Minibinder design against Pseudomonas aeruginosa phosphopantetheine adenylyltransferase

A loop tyrosine marks this site on phosphopantetheine adenylyltransferase from Pseudomonas aeruginosa, an enzyme of coenzyme A biosynthesis. Beside it runs a helix bearing methionine and leucines, and elsewhere in the site sit two adjacent lysines.

Target sequence: MNRVLYPGTFDPITKGHGDLIERASRLFDHVIIAVAASPKKNPLFSLEQRVALAQEVTKHLPNVEVVGFSTLLAHFVKEQKANVFLRGLRAVSDFEYEFQLANMNRQLAPDVESMFLTPSEKYSFISSTLVREIAALGGDISKFVHPAVADALAERFKR

Starting minibinder, 76 residues: GEEAFYRQAFAESGDAVLERIQAGESLDAIERMLERERREWIRRSGQFPPRRARRRLNRIFAALARFLWEQHVEFQ

Predicted complex (target, then binder):
Amino acid sequence: MNRVLYPGTFDPITKGHGDLIERASRLFDHVIIAVAASPKKNPLFSLEQRVALAQEVTKHLPNVEVVGFSTLLAHFVKEQKANVFLRGLRAVSDFEYEFQLANMNRQLAPDVESMFLTPSEKYSFISSTLVREIAALGGDISKFVHPAVADALAERFKR
Amino acid sequence: GEEAFYRQAFAESGDAVLERIQAGESLDAIERMLERERREWIRRSGQFPPRRARRRLNRIFAALARFLWEQHVEFQ
């Protein structure tokens, strides 16, 4: 059974993330969205909120599961019995360095392959950072996120 | 030559990151080590065009820092 793990902070989950997850859900038997607790950074949303939003965004996909984690990724992927890391190649990514980082992941988790999906052109420039910045300035983010995420952002930045 | 220099910087500093992750060092400690390595490799790059070398090394160390954050190294 092919199980893929998609790690990230998802603060918040975007339509770019959703595009990759939906495509992965058609390629793999099971998809795990692994939401990092991120103890060093001050995320906009709590771990619980980020998990709940990701669950809402992906609830139409029966083979997608959302799990929070606070341990080393290489240990967590083994706990989840996943054999593939899902990674998105961004339009501005340094492709040669992505190969080298995949080799470093293989040293930490030798039984897990890294697989890269390119974002669809429509979503190639969307990031959680961009969404947070636009929302904080009162801008319209409805094109970049699921309506539930848009509502959460509006509540977070309400006056 | 120059490309071999950058490959060596990536390989040696990447190995150091992996060793420290496996040793259980904190994210803060490993980030500080990466900053020291970046500065040392920039200093070692004096035989190459300085703007190109700084740009290449900054990109390498940014990639290593991103990898580190993605590992979600636990705080000790």
């Amino acid at each position: 059974m092919n199980r893929v793990l998609y790690p990230g902070t998802f603060d918040p989950i975007t339509k770019g993330h959703g595009d990759l997850i939906e495509r992965a859900s058609r390629l793999f038997d099971h998809v795990i969205i692994a939401v990092a607790a991120s103890p060093k950074k001050n995320p906009l949303f709590s771990l619980e909120q980020r998990v709940a939003l990701a669950q809402e965004v992906t609830k139409h996909l029966p083979n997608v599961e959302v799990v929070g984690f606070s341990t080393l990724l290489a240990h967590f992927v083994k706990e989840q019995k996943a054999n593939v890391f899902l990674r998105g190649l961004r339009a501005v990514s340094d492709f040669e360095y992505e190969f080298q980082l995949a080799n470093m992941n293989r040293q930490l988790a030798p039984d897990v392959e890294s697989m890269f999906l390119t974002p669809s052109e429509k979503y190639s420039f969307i990031s959680s950072t961009l969404v947070r910045e636009i929302a904080a300035l009162g801008g319209d983010i409805s094109k970049f996120v699921h309506p539930a995420v848009a509502d959460a952002l509006a509540e977070r930045f309400k006056r | 030559g120059e490309e071999a220099f950058y490959r060596q910087a990536f390989a040696e500093s990447g190995d150091a990151v992996l060793e420290r992750i496996q040793a259980g060092e904190s994210l803060d400690a490993i980030e500080r080590m990466l900053e020291r390595e970046r500065r040392e490799w920039i200093r070692r790059s004096g035989q190459f065009p300085p703007r190109r070398a700084r740009r290449r090394l900054n990109r390498i160390f940014a990639a290593l820092a991103r990898f580190l954050w993605e590992q979600h190294v636990e705080f000790q």

All structures and all effects on binding described here are computed, not measured. Each candidate is made from the current lead, initially the starting design, and compared with it. Residues belong to the binder unless marked as the target's.

The first candidate combines F67I and H72T in helix 3. F67 rests against target L101, M104, N105 and L108, while H72 touches target A36 to S38, F69 and S70. The predicted verdict is a greatly impaired binder. No reliable bound arrangement emerges, and the two swaps cannot be separated here.

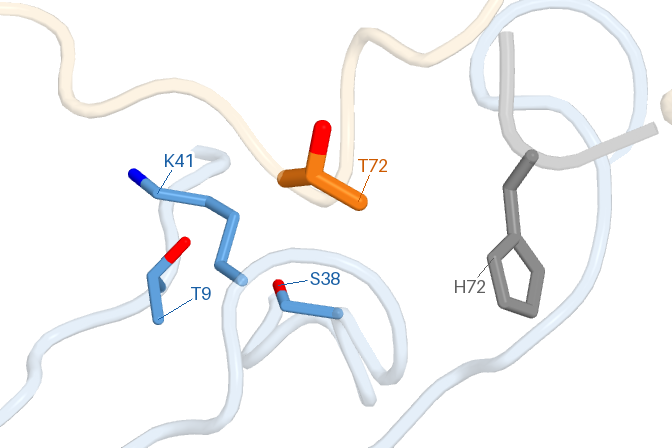
H72T near target T9, S38 and K41, with the old binder overlaid on the new pose, the old side chain gray, the new orange and target residues blue. In every panel, a dashed line is a polar contact in that particular model; a bond that most other predictions lack is treated as absent in the text.

L18D and Q71L alter a helix 1 leucine touching target M104, Q107 and L108, and a helix 3 glutamine hydrogen-bonded to target L73 and N105. Introducing them is predicted to lower binding sharply. The binder's placement becomes uncertain, possibly because aspartate puts a charge against a greasy surface, though Q71L may contribute.

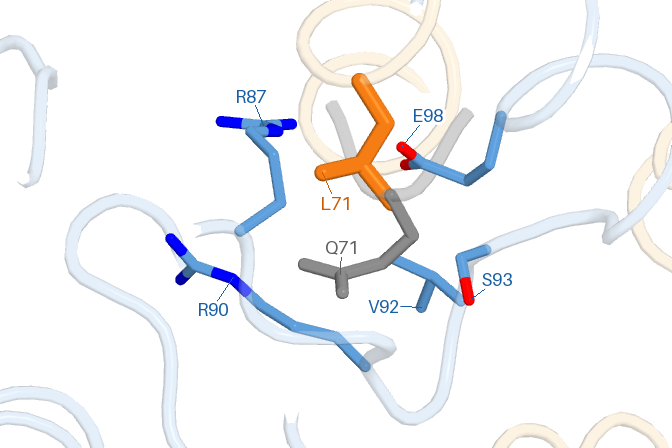
Q71L near target R87, R90 and E98, with the old binder overlaid on the new pose.

P49D changes a loop residue with no lasting target contact, and W69R replaces a helix 3 ring lying against target K41. The expected consequence for complex formation is little difference. Neither new residue holds a contact, suggesting that the tryptophan's packing is dispensable.

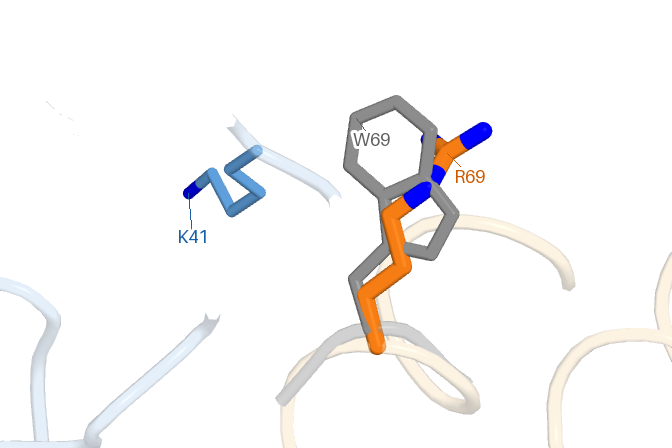
W69R with target K41.

F67L alone replaces the ring seated among target L101, M104, N105 and L108. In this variant, the binder's modelled hold is far weaker. No dependable complex is found. Since leucine is also hydrophobic, the patch probably needs phenylalanine's size or flat shape, which fits the isoleucine candidate too.

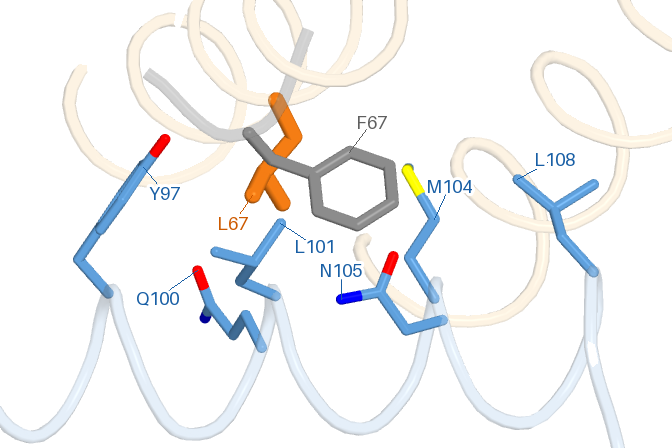
F67L with target L101, M104, N105 and L108.

R66Y, E70Y and E74Y replace three charged residues. R66 pairs with target E98 while lying near the like charge of target R87, E70 pairs with that arginine, and E74 touches target S70. The computed verdict is a much poorer binder. It has no convincing placement, perhaps owing to lost salt bridges or added bulk.

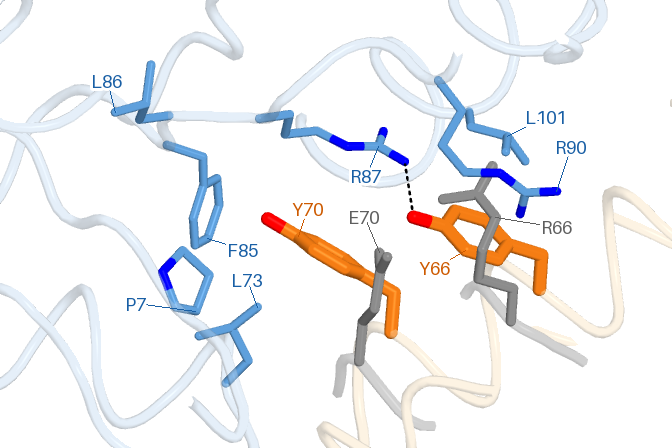
E70Y and R66Y with target L73, R87, R90 and L101.

I60G removes a helix 3 side chain that leans on target Y97. Introducing it is predicted to leave binding about intact. Glycine only grazes the tyrosine, but new contacts elsewhere, including a salt bridge from E31 to target K41, may compensate. The starting design remains the current lead.

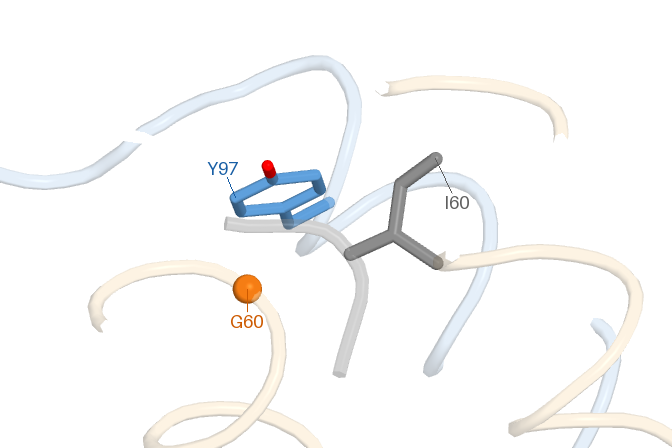
I60G with target Y97.

H72F replaces the histidine that touches target A36 to S38, F69 and S70 and hydrogen-bonds to the target S38 backbone. The predicted consequence for complex formation is a gain, making this the current lead. F72 lies against target L72, and V73 now meets target A36 and A37. The nonpolar ring probably suits the leucine and frees room for the binder's tail.

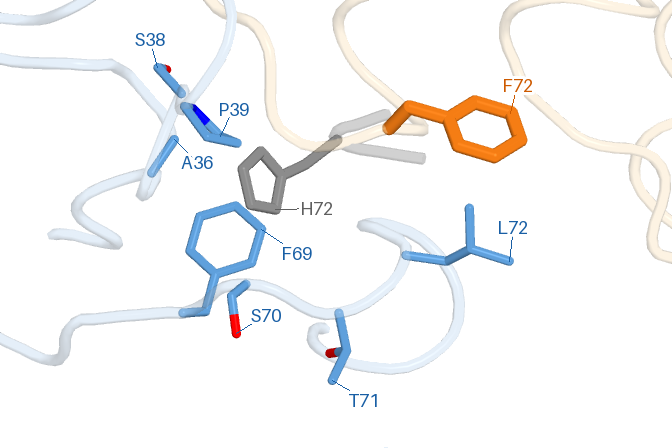
H72F with target A36, S38, F69 and L72.

L18V, Q22R and V73G come together. L18 touches target M104, Q107 and L108, Q22 touches target L108, and V73 in the tail covers target A36, A37 and F69 to T71. The modelled hold is stronger, and all three swaps are carried forward. V18 keeps the same partners, R22 hydrogen-bonds to the target Q107 backbone, and G73 gives up packing but retains backbone bonding to target S38. The new bond or a more pliable tail may help, but no swap is isolated.

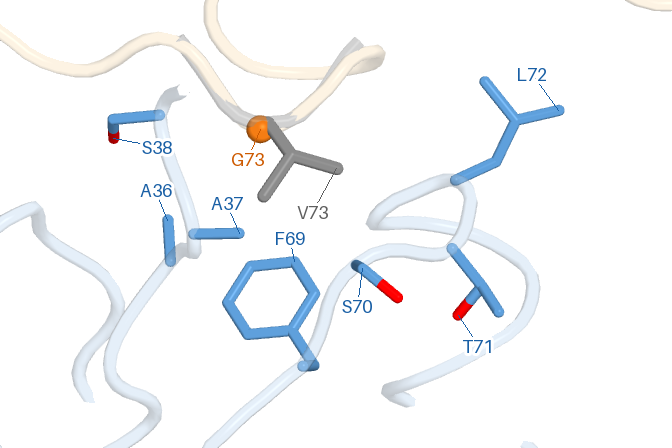
V73G with target A36, A37, S38 and F69.

F10L and Q71S shrink two side chains. F10 in helix 1 contacts target Y97, Q100 and L101, while Q71 bonds to target L73, A74 and N105 and touches target L108. The predicted verdict is a slightly improved binder, which becomes the current lead. L10 loses target L101, and S71 keeps only the backbone bond to target L73. These losses do not explain the gain, though F75 adds a backbone bond to target S38.

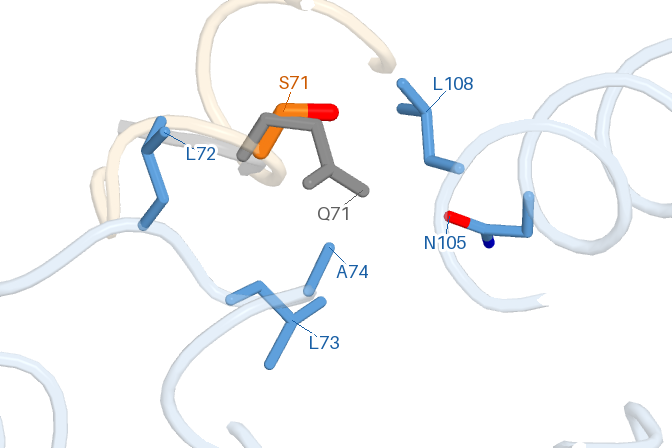
Q71S with target L73, A74, N105 and L108.

S71Q restores glutamine where serine bonds through its backbone to target L73. Introducing it is expected to leave binding much the same, so serine stays. Contacts with target A74, N105 and L108 return, but apparently bring little net benefit.

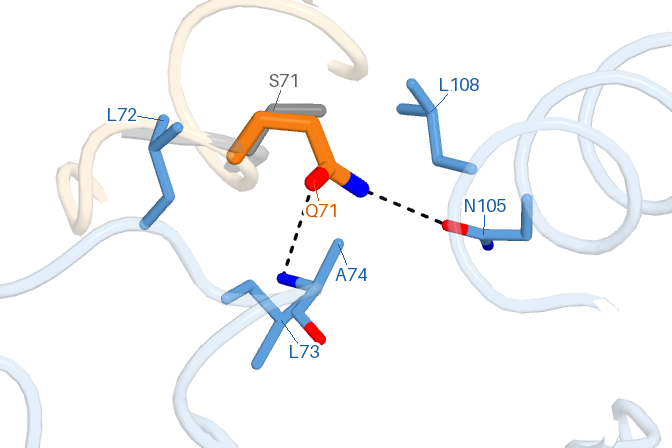
S71Q with target L73, A74, N105 and L108.

L27Q and E31D alter helix 2, where L27 rests on target K40 and E31 forms a salt bridge with it. The computed consequence for complex formation is no real difference. Q27 still touches the lysine, while the shorter D31 loses the bridge, which therefore seems optional.

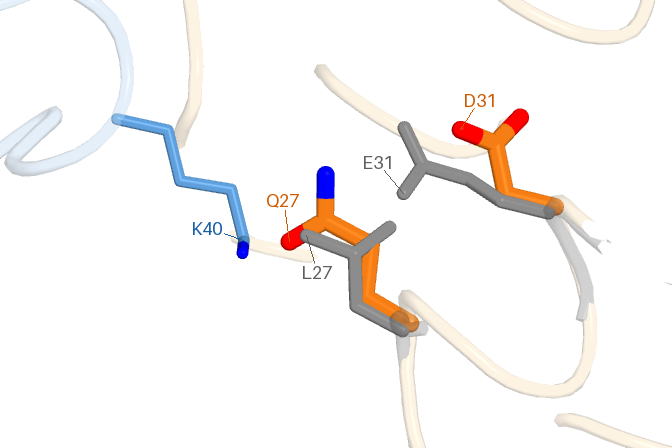
L27Q and E31D with target K40.

E31W, S71L and E74H change that same bridging glutamate, the serine bonded to target L73, and a tail glutamate that lies along target S38 to K40 and bonds to the backbone of target K40 and K41. The predicted hold is weaker. W31 finds no steady partner, L71 adds packing against target A74 and L108, and H74 packs without the hydrogen bonds. D28 and E70 also lose their salt bridges. Removing acids near the target's lysines is a plausible cause.

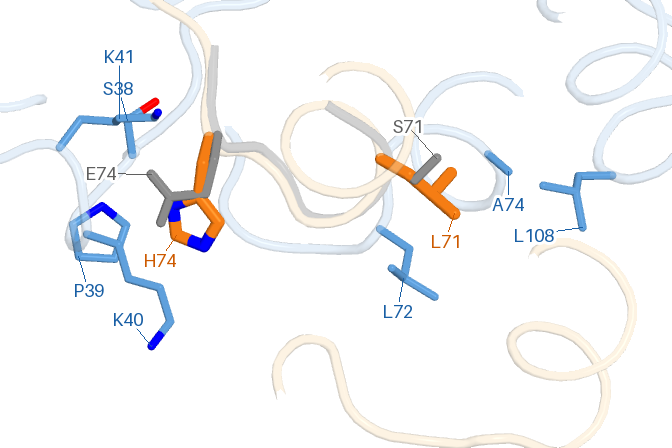
E74H and S71L with target K40, K41, A74 and L108.

L10W enlarges the residue touching target Y97 and Q100. The modelled verdict is an impaired binder. W10 keeps only target Q100, and I60 also leaves target Y97, suggesting that tryptophan is too bulky where leucine and phenylalanine fit.

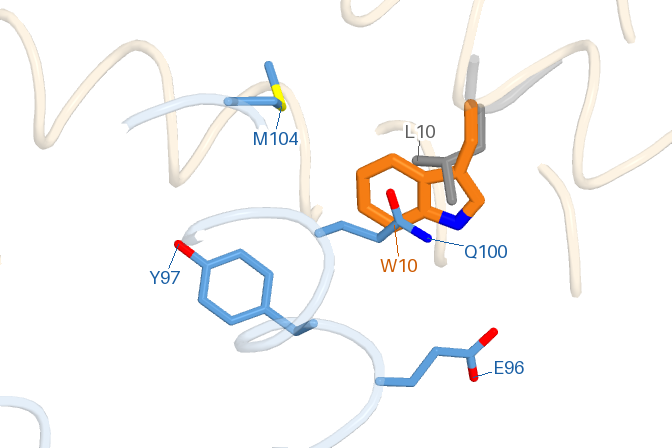
L10W with target Y97 and Q100.

G14R and I60Y replace a helix 1 glycine that just brushes target M104 and the isoleucine against target Y97. Introducing them is predicted to lower binding greatly. R14 now presses on target M104, V17 and V18 lose that contact, and Y60 scarcely reaches target E96. Added bulk at either position may push the helices out of place.

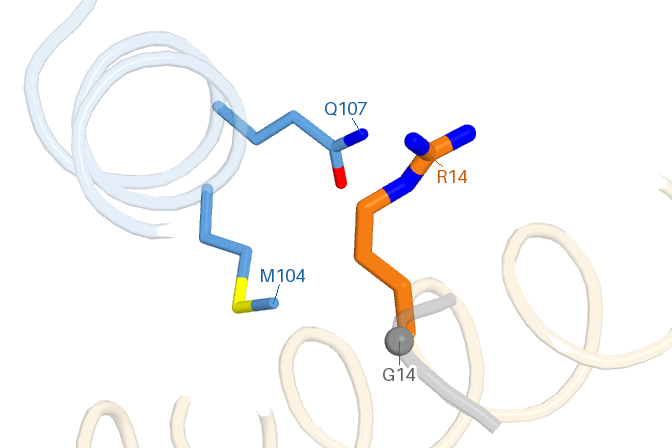
G14R with target M104 and Q107.

D15Y and V18N change an aspartate that skims target Q107 and the valine against target M104, Q107 and L108. The expected consequence for complex formation is a loss. Y15 has no stable contact, N18 hydrogen-bonds to target Q107 and the target M104 backbone, and the tail loses some backbone bonds. As with L18D, polarity at position 18 may be costly, though neither swap is tested alone.

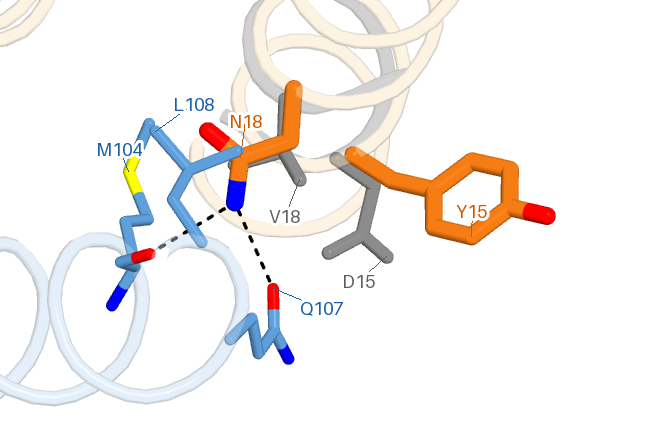
V18N and D15Y with target M104, Q107 and L108.

V18L revisits the valine on target M104, Q107 and L108, alongside E37L at a helix 2 position without a regular target partner. The computed hold is essentially unchanged. L18 meets the same residues and L37 gains none, so either nonpolar side chain appears to serve at position 18.

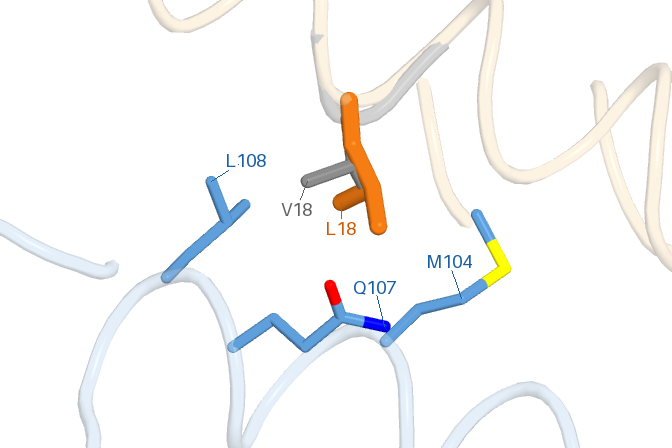
V18L with target M104, Q107 and L108.

L10F, A16K and A62S replace the leucine on target Y97 and Q100 and two helical alanines lacking steady contacts. The predicted verdict is an equivalent binder. F10 regains target L101, while K16 and S62 remain unengaged. Together with the S71Q result, this leaves the earlier slight gain without a clear single source.

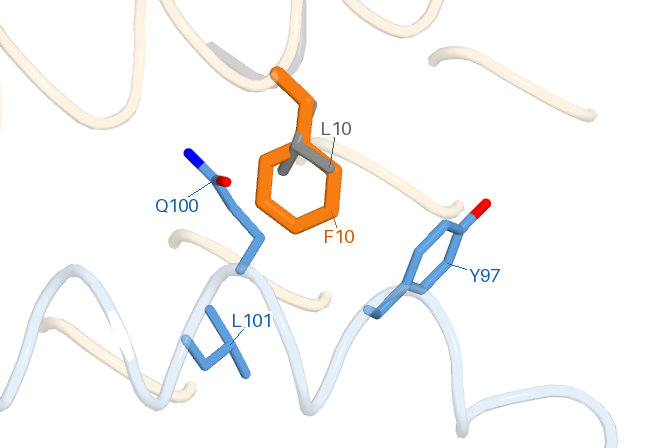
L10F with target Y97, Q100 and L101.

The best design overall carries F10L, L18V, Q22R, Q71S, H72F and V73G. Its predicted binding is far better than the starting design's, and its interface is modelled with confidence.

Final sequence: GEEAFYRQALAESGDAVVERIRAGESLDAIERMLERERREWIRRSGQFPPRRARRRLNRIFAALARFLWESFGEFQ

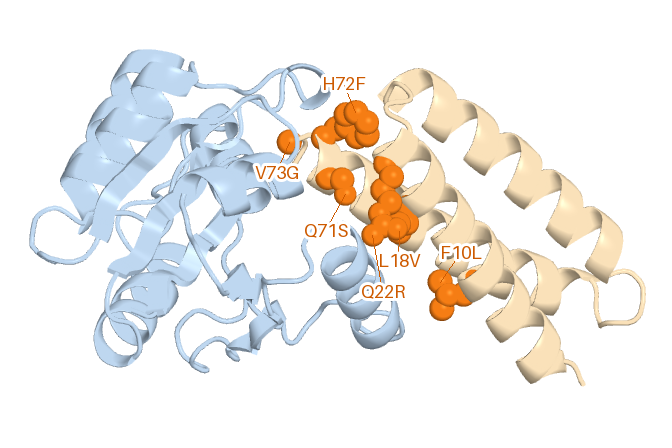
The whole final complex, with the target pale blue, the binder pale orange and side chains that differ from the start as orange spheres.

The predictions favor a nonpolar face against target L101, M104 and L108, built around F67 and supported by V17, I21, L64 and valine or leucine at 18. They favor phenylalanine at 72 against target L72, and leucine or phenylalanine at 10 beside target Y97. Serine and glutamine serve equally at 71, whose backbone bonds to target L73. In the best model, R22 bonds to the target Q107 backbone, the G73 to F75 tail bonds to target T9, S38, K40 and K41, and acidic side chains face target K40 and R87.

The predictions argue most directly against leucine at 67 and tryptophan at 10. On the weaker evidence of combined swaps, they also discourage polar residues at 18, bulk at 14 and 60 together, and wholesale replacement of the charges at 66, 70 and 74.